Scientist: The target is a GIY-YIG domain-containing protein, possibly just one domain of it: MNWLVYLIRCSDGTLYTGITTDIERRLREHATGKGAKYFRGRQPVELLYLEEGHDRSSASKREIAIKRLRRTEKDLLPASTSNSLSRPDFALSWSPLLREVAVRQDPAATAP

The starting nanobody, numbered sequentially like the target, is: QVQLVESGGGLVQPGGSLRLSCVDSRSIFTFDRRNWYRQAPGKERELVAALESDGSTDYADSVKGRFTISRDNAKNTVYLQMRDLKPEDTAVYYCNLERRYGFLPNPWGQGTQVTVSS

Computed backbone of the complex, before any changes:
Amino acid sequence: MNWLVYLIRCSDGTLYTGITTDIERRLREHATGKGAKYFRGRQPVELLYLEEGHDRSSASKREIAIKRLRRTEKDLLPASTSNSLSRPDFALSWSPLLREVAVRQDPAATAP
Amino acid sequence: QVQLVESGGGLVQPGGSLRLSCVDSRSIFTFDRRNWYRQAPGKERELVAALESDGSTDYADSVKGRFTISRDNAKNTVYLQMRDLKPEDTAVYYCNLERRYGFLPNPWGQGTQVTVSS
């Protein structure tokens, strides 16, 4: 099974670290209140980091290691070469949630 | 949480220069596209310049060669350097942030007025 390690920026400015086998399902769960308890009162804002190539055991160890990093060290992860999100050939199929959110905030669609 | 603040607008003579700034209150790296739009009275908002996270740029034909978009990640600031300004450039200029992997609506600034008087 291909396990993923990920990092999310939250609405309160904190960073959430998790693991999953299905990143799109897990992100939708977090965004709609069906995911981790951490998101009860916080909203996910942005996926910052995605690390591929794990089994369950190695993903769990990596999650713990990332959680122990200082904030300044976590802030370096998005730019690192281990981040799948930075690869030019990487594609993540986003859910309708992202499309719905983008429409609501277009100033051309609503007057202030 | 997220707030974009534009500055640097004003009144300028034709042929003059201005540098607009857009400050993003967040400090960490993102996979985003930074945009400058403008809207003149009675006209639709139009894209003026875009800067991708990989550094590539795109410009409206009407401003190519005169405007330059850039960013300073240490200051969380995106710039629009405008040179050889023309009366047709008169508009409210808005910055905008498009997140590639975002969950929330793309944030916009409040706008800054640029007036080029002939």

Colleague: The structures are modeled, so every binding effect drawn from them is a prediction, not a measurement.

Scientist: What's the effect of p.Phe29Pro + p.Gly102Thr on binding?

Colleague: Negative, and strongly so in the prediction. In the starting parent sequence, Phe29 of CDR1 rests on the target's Pro78, and Gly102 of CDR3 grazes its Val45, Glu46 and Leu98. The variant has no reliable placement. Proline and threonine both restrict the backbone, so either might distort its loop.

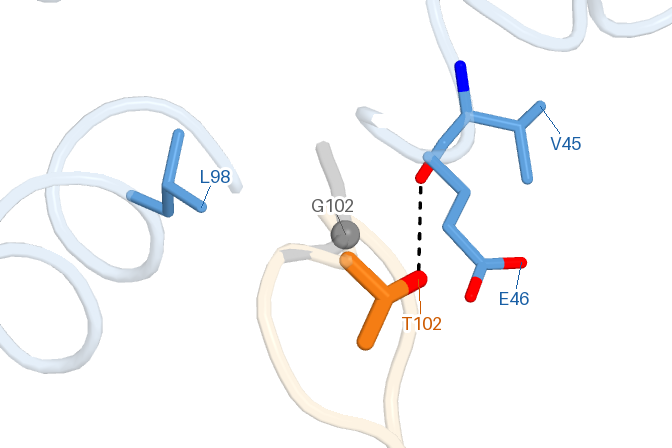
Close-up of p.Gly102Thr with target Val45, Glu46 and Leu98, showing the old side chain in gray, the new in orange and target residues in blue. Throughout, dashed lines are the polar contacts of just the one model drawn; only those that persist from model to model count as bonds in the text.

Scientist: Is p.Phe103Tyr + p.Asn106His an improvement or a regression?

Colleague: A large predicted regression, with no dependable binding position. The binder's Phe103 lies against target Leu27, Ala31 and the stretch from Pro44 to Leu47, while its Asn106 has no lasting contact. A hydroxyl may fit poorly in that largely nonpolar site, though the histidine could also be responsible.

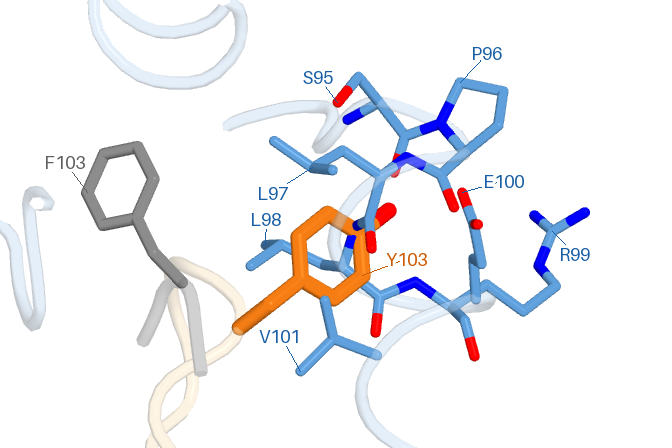
p.Phe103Tyr laid onto the parent's pose, with target residues Ser95 through Val101.

Scientist: Would p.Phe29Leu + p.Tyr101Arg make a stronger or weaker candidate?

Colleague: Much weaker, the model suggests, and it cannot place the variant confidently. The binder's Tyr101 pairs backbones with target Leu47, hydrogen-bonds to the Leu85 backbone, and packs against both, along with Leu92 and Trp94. Arginine would put a charge among those greasy side chains, while leucine removes the ring beside target Pro78.

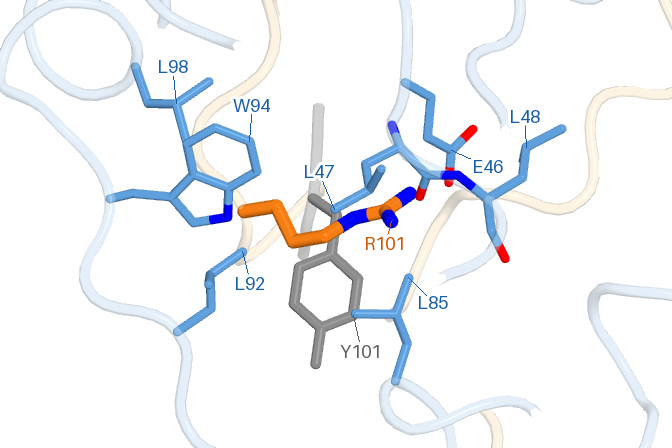
p.Tyr101Arg laid onto the parent's pose, with target Leu47, Leu85, Leu92 and Trp94.

Scientist: What's the verdict on p.Phe31Tyr + p.Pro105Ser?

Colleague: Unfavourable, with far weaker predicted binding and no trustworthy pose. In the parent sequence, Phe31 touches target Leu85 and Ser86, and Pro105 touches target Gln105. Both replacements add polarity, and serine may also loosen CDR3, but their effects can't be separated.

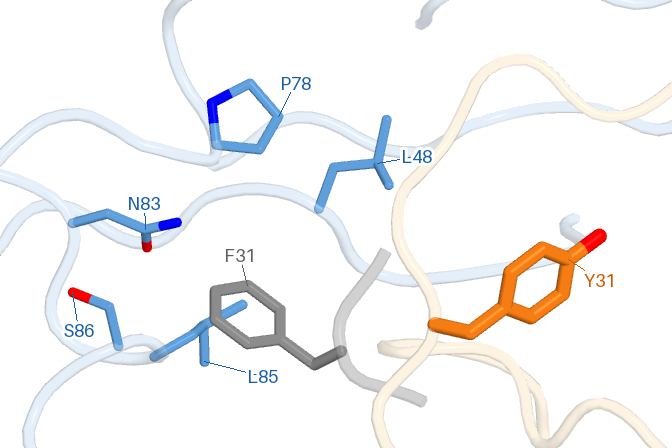
p.Phe31Tyr laid onto the parent's pose, with target Leu48, Pro78, Leu85 and Ser86.

Scientist: Is p.Phe29Tyr + p.Thr30Phe + p.Asn106Asp tolerated without loss of affinity?

Colleague: Yes, and predicted affinity even improves, so this becomes the parent sequence. Binder residues 29 and 30 roughly trade partners. Tyr29 moves from target Pro78 to Val45 and Glu46. Phe30 covers target Pro78 and Ala79, and its backbone hydrogen-bonds to Glu46, where threonine only packed. The binder's Phe31 also gains target Leu48, while Asp106 has no steady partner. More nonpolar surface may be buried, but no single replacement can take the credit.

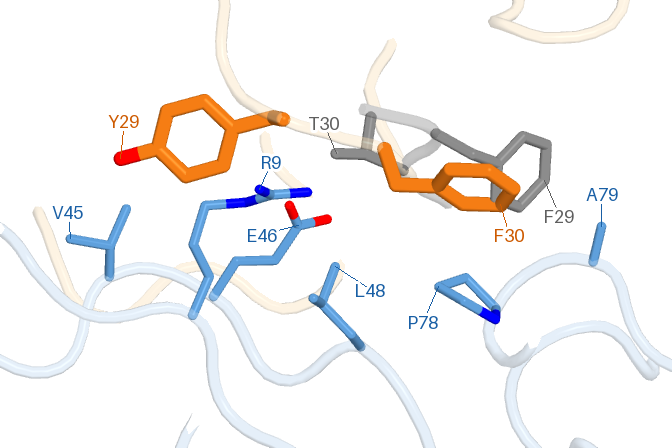
p.Thr30Phe and p.Phe29Tyr with target Val45, Glu46, Pro78 and Ala79.

Scientist: How does p.Phe30Trp + p.Gly102Ile affect binding?

Colleague: Very negatively, by prediction, leaving no credible pose. Tryptophan enlarges the ring that sits on target Pro78 and Ala79, and isoleucine adds a branched side chain where glycine skims target Val45 and Glu46. Either shape might fit badly.

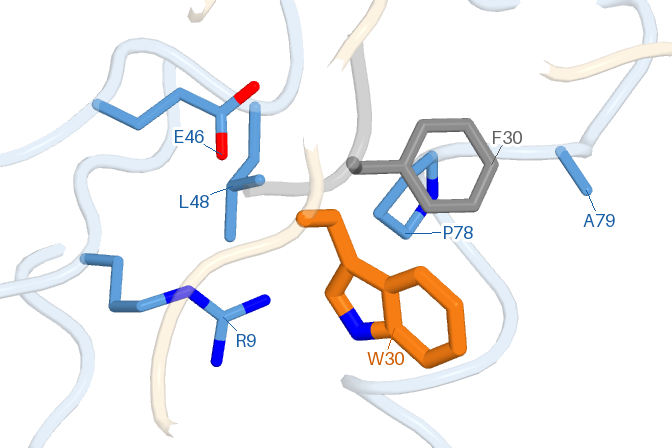
p.Phe30Trp laid onto the parent's pose, with target Glu46, Leu48, Pro78 and Ala79.

Scientist: Does p.Tyr29Arg + p.Arg100His improve on the parent sequence or regress?

Colleague: It regresses sharply in the model, and its placement is uncertain. The binder's Arg100 only brushes the target around Leu85 to Ser95, whereas Tyr29 packs against target Val45 and Glu46. Arginine might seem a good partner for that glutamate, but losing the ring could cost more.

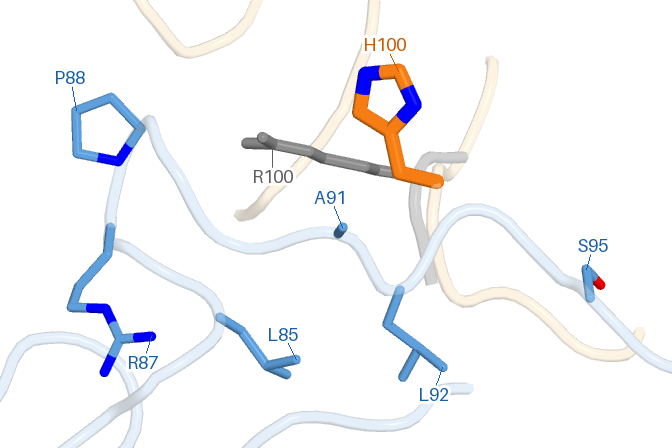
p.Arg100His with target Leu85, Arg87, Pro88, Ala91 and Ser95.

Scientist: Is p.Glu52Thr + p.Phe103Leu a stronger or weaker candidate?

Colleague: Stronger, the prediction says, and both replacements carry forward. Leu103 keeps target Leu27, Pro44, Val45 and Glu46, including the backbone pairing with Val45, but gives up Ile8, Ala31 and Leu47. The pose shifts: the binder's Tyr29 now meets target Pro78 and hydrogen-bonds to the Asp75 backbone, and Phe30 gains target Leu85. Perhaps the smaller leucine lets CDR1 settle better. Binder position 52, in CDR2, has no steady contact either way, though it could act indirectly.

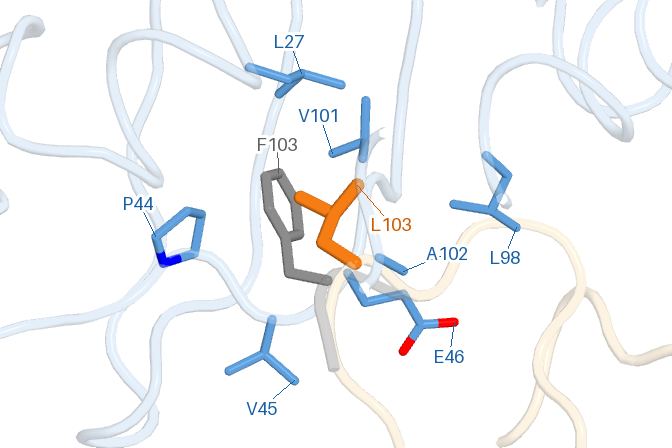
p.Phe103Leu with target Leu27, Pro44, Val45 and Glu46.

Scientist: What's the verdict on p.Phe30Arg + p.Arg100Lys + p.Tyr101Phe?

Colleague: Highly unfavourable for predicted binding, with no convincing pose. Arginine puts a charge where Phe30 covers target Leu85 and Ser86. Phenylalanine lacks the Tyr101 hydroxyl, the likely donor to the target's Leu85 backbone. Lysine could in principle keep the backbone hydrogen bond from Arg100 to target Trp94, so I suspect the other two more.

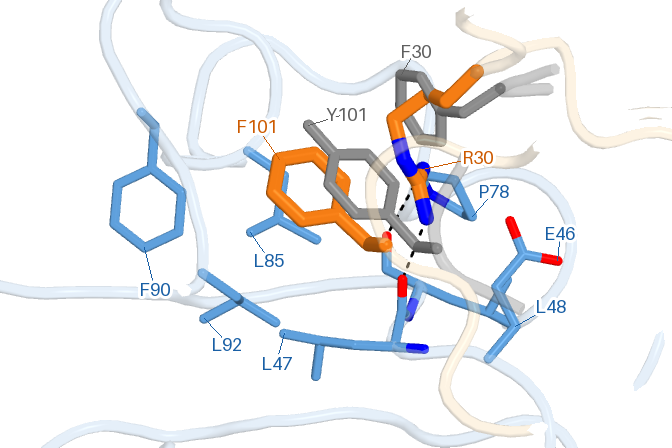
p.Tyr101Phe and p.Phe30Arg with target Leu47, Pro78, Leu85 and Phe90.

Scientist: Is p.Tyr29Phe + p.Gly102Lys + p.Leu104Ile tolerated?

Colleague: No, much of the predicted affinity is lost, and the model finds no secure placement. Phenylalanine can't reproduce the hydrogen bond from Tyr29 to the target's Asp75 backbone. Lysine replaces the glycine beside target Val45 and Glu46, and isoleucine reshapes the side chain touching target Gln43. Any of them could contribute.

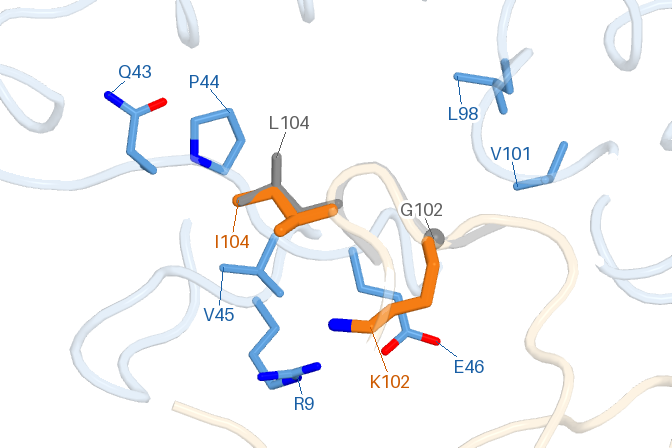
p.Leu104Ile and p.Gly102Lys with target Gln43, Pro44, Val45 and Glu46.

Scientist: What does p.Arg34Met + p.Leu104Val do to binding?

Colleague: Positive, as modeled, making this the parent sequence. Leu104 leaned on the target's polar Gln43, whereas Val104 packs against its Val45, plausibly a better hydrophobic match. The binder's Arg100 loses its bond to target Trp94. Neither arginine nor methionine at binder position 34 holds a target contact, so contacts can't explain any part it plays.

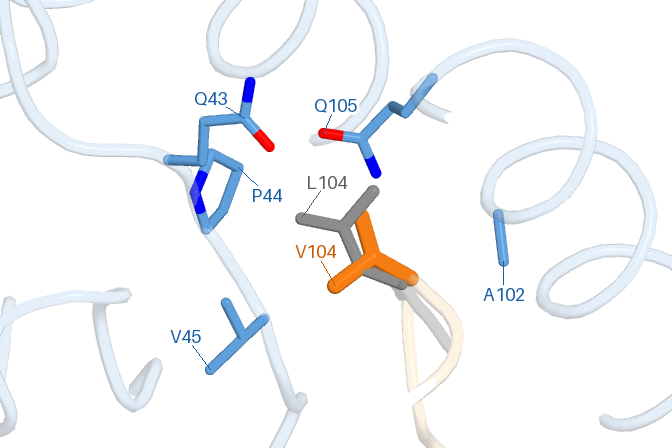
p.Leu104Val with target Gln43, Pro44 and Val45.

Scientist: Is p.Tyr29Met + p.Phe30Leu + p.Tyr101Leu an improvement or a regression?

Colleague: A steep predicted regression, without a reliable pose. Among them, these binder rings cover target Leu47, Leu48, Pro78, Leu85 and Ser86, and the tyrosines hydrogen-bond to the backbones of target Asp75 and Leu85. The replacements are greasy but have neither rings nor hydroxyls, suggesting that hydrophobicity alone is not enough.

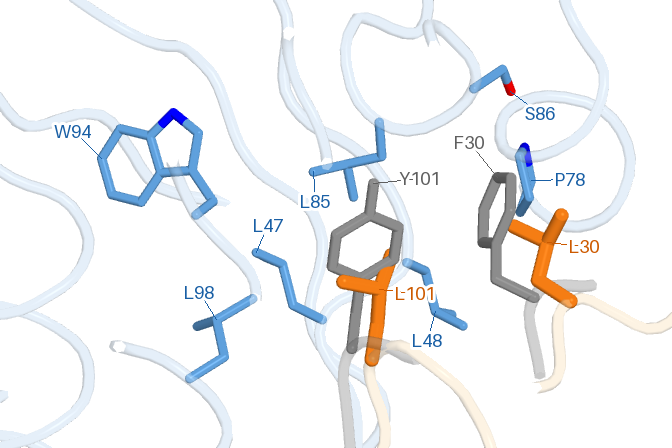
p.Tyr101Leu and p.Phe30Leu with target Leu47, Leu48, Pro78 and Leu85.

Scientist: Would p.Phe30Thr + p.Asp32Ile bind more strongly or more weakly?

Colleague: Far more weakly, the model indicates. Phe30 spans target Pro78, Leu85 and Ser86, but Thr30 only skims target Glu46. Ile32 grazes the target's Arg99, where aspartate had no steady contact. The pose shifts, Tyr29 leaves target Leu48, and Tyr101 loses its bond to the target's Leu85 backbone. Removing the ring may unsettle its neighbours.

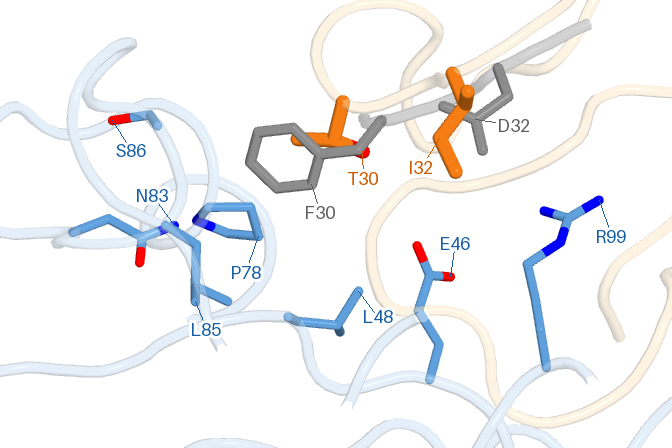
p.Phe30Thr and p.Asp32Ile with target Glu46, Pro78, Leu85, Ser86 and Arg99.

Scientist: And the verdict on p.Arg26Thr + p.Leu103Trp?

Colleague: Unfavourable, with weaker predicted binding. Thr26 still touches target Arg9, without arginine's like charge. Trp103 keeps the backbone pairing with target Val45, trades Leu98 for Leu47 and Val101, and hydrogen-bonds to the Pro44 backbone. The binder's Asp106 even gains a salt bridge to target Arg9. These contacts look helpful, so they don't explain the decline.

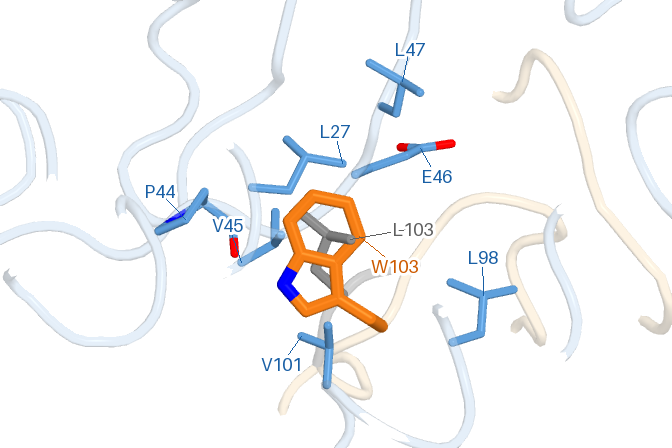
p.Leu103Trp with target Leu27, Pro44, Val45, Leu47, Leu98 and Val101.

Scientist: Is affinity preserved with p.Phe30Thr + p.Asp32Lys + p.Thr52Glu?

Colleague: No, predicted affinity falls a long way. Thr30 hydrogen-bonds to target Glu46 but abandons the patch Phe30 covered, and binder positions 32 and 52 still lack steady contacts. Tyr29 loses target Leu48, and the tyrosines lose their bonds to the target's Asp75 and Leu85 backbones. The new polar contact seems poor compensation.

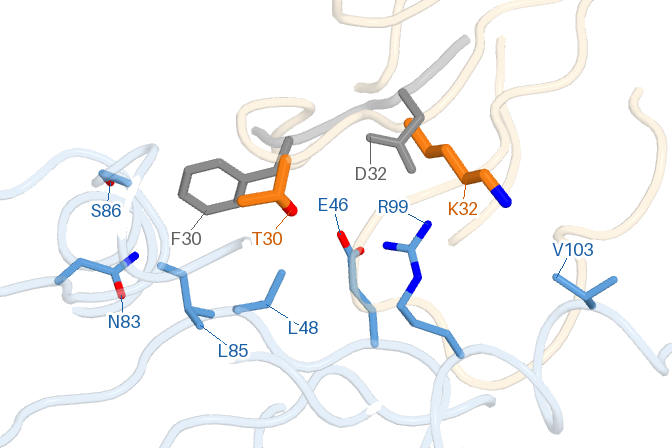
p.Phe30Thr and p.Asp32Lys with target Glu46, Leu48, Leu85 and Ser86.

Scientist: What's the effect of p.Arg26Tyr + p.Pro105Val?

Colleague: About neutral in the prediction, so the parent sequence stays. Tyr26 packs against target Arg9 and Gly13, removing the close pair of positive charges. Pro105 only brushed target Asp106, and valine has no steady contact. Both binder positions look peripheral, unless opposing effects cancel.

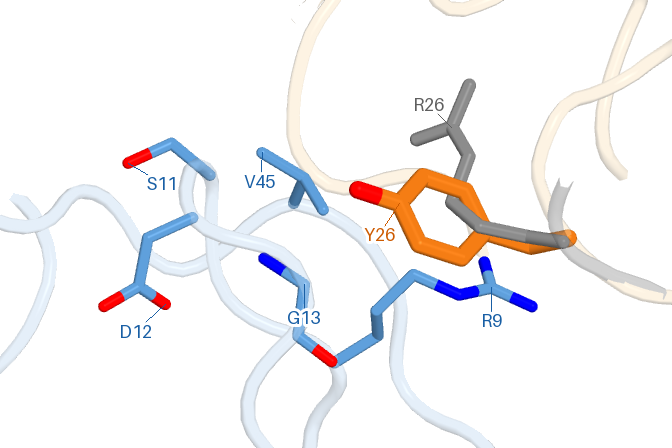
p.Arg26Tyr with target Arg9 and Gly13.

Scientist: Is p.Phe30Leu + p.Gly102Glu a step forward or back?

Colleague: A step back for predicted binding. Leu30 keeps target Leu85 and Ser86 but loses Pro78. Glu102 only grazes target Val45, Glu46 and Ala102, while the binder's Val104 gains backbone pairing with Val45. So position 102 can accommodate a side chain, but an acid near target Glu46, or reduced coverage at position 30, may carry a cost.

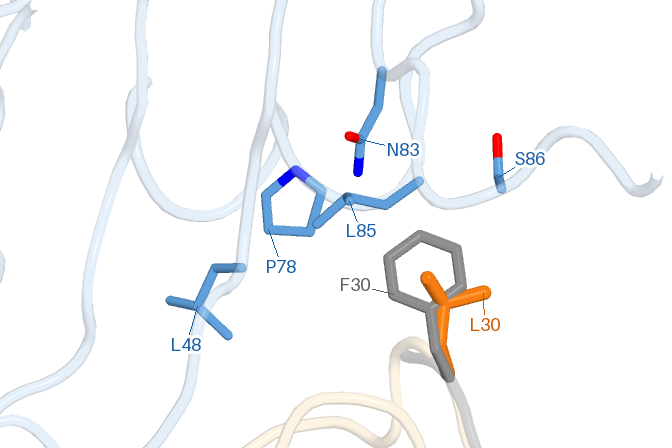
p.Phe30Leu with target Pro78, Leu85 and Ser86.

Scientist: Would p.Phe30Thr + p.Asp32Lys be a stronger or weaker candidate?

Colleague: Much weaker, by prediction. Thr30 again swaps the ring's packing for a hydrogen bond to target Glu46, and Lys32 finds no steady partner. The pose shifts, and Tyr29 loses target Leu48, Asp75 and Pro78. Thr52 is retained here, so the earlier round's drop didn't require p.Thr52Glu. Loss of Phe30 is the common thread, although binder position 32 changes alongside it.

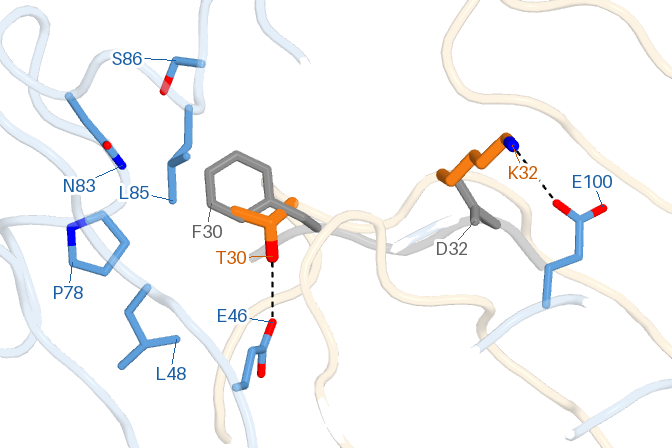
p.Phe30Thr and p.Asp32Lys with target Glu46, Leu48, Pro78, Leu85 and Ser86.

Scientist: Which design comes out best overall?

Colleague: The one carrying p.Phe29Tyr + p.Thr30Phe + p.Arg34Met + p.Glu52Thr + p.Phe103Leu + p.Leu104Val + p.Asn106Asp. It is predicted to bind far better than the start, with a confidently modeled interface: QVQLVESGGGLVQPGGSLRLSCVDSRSIYFFDRMNWYRQAPGKERELVAALTSDGSTDYADSVKGRFTISRDNAKNTVYLQMRDLKPEDTAVYYCNLERRYGLVPDPWGQGTQVTVSS

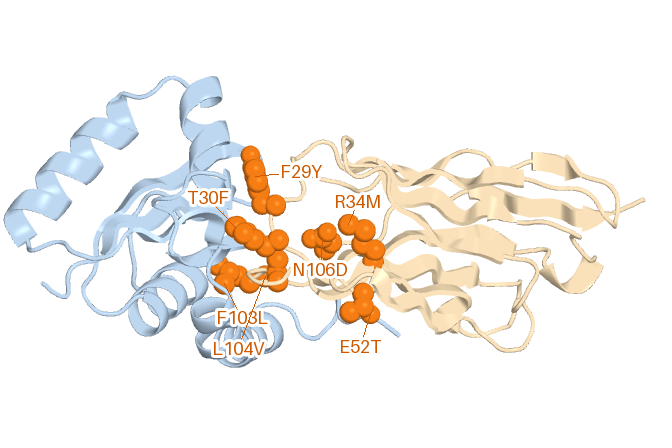
The whole final complex, with the target pale blue, the binder pale orange and side chains that differ from the start as orange spheres.

Scientist: So what does this target want from a binder?

Colleague: The predictions favor a CDR3 that pairs its backbone with the target strand from Val45 to Leu47. Along it, they favor Tyr101, reaching target Leu47 and Leu85 with a ring and a hydrogen bond, a medium-sized hydrophobe like Leu103 against target Leu27 and Pro44, and the compact Val104 on target Val45. The binder's Arg99 adds a salt bridge to target Glu46.

In CDR1, they favor two aromatics: Tyr29 for target Leu48, Pro78 and the Asp75 backbone, and Phe30 for target Pro78, Leu85 and Ser86. Binder positions 26 and 105 appear to offer some freedom.

Because replacements always came in groups, each preference is an inference. Still, the predictions argue against removing the rings at binder positions 29, 30 and 101, putting charges there, enlarging Leu103, or replacing Gly102.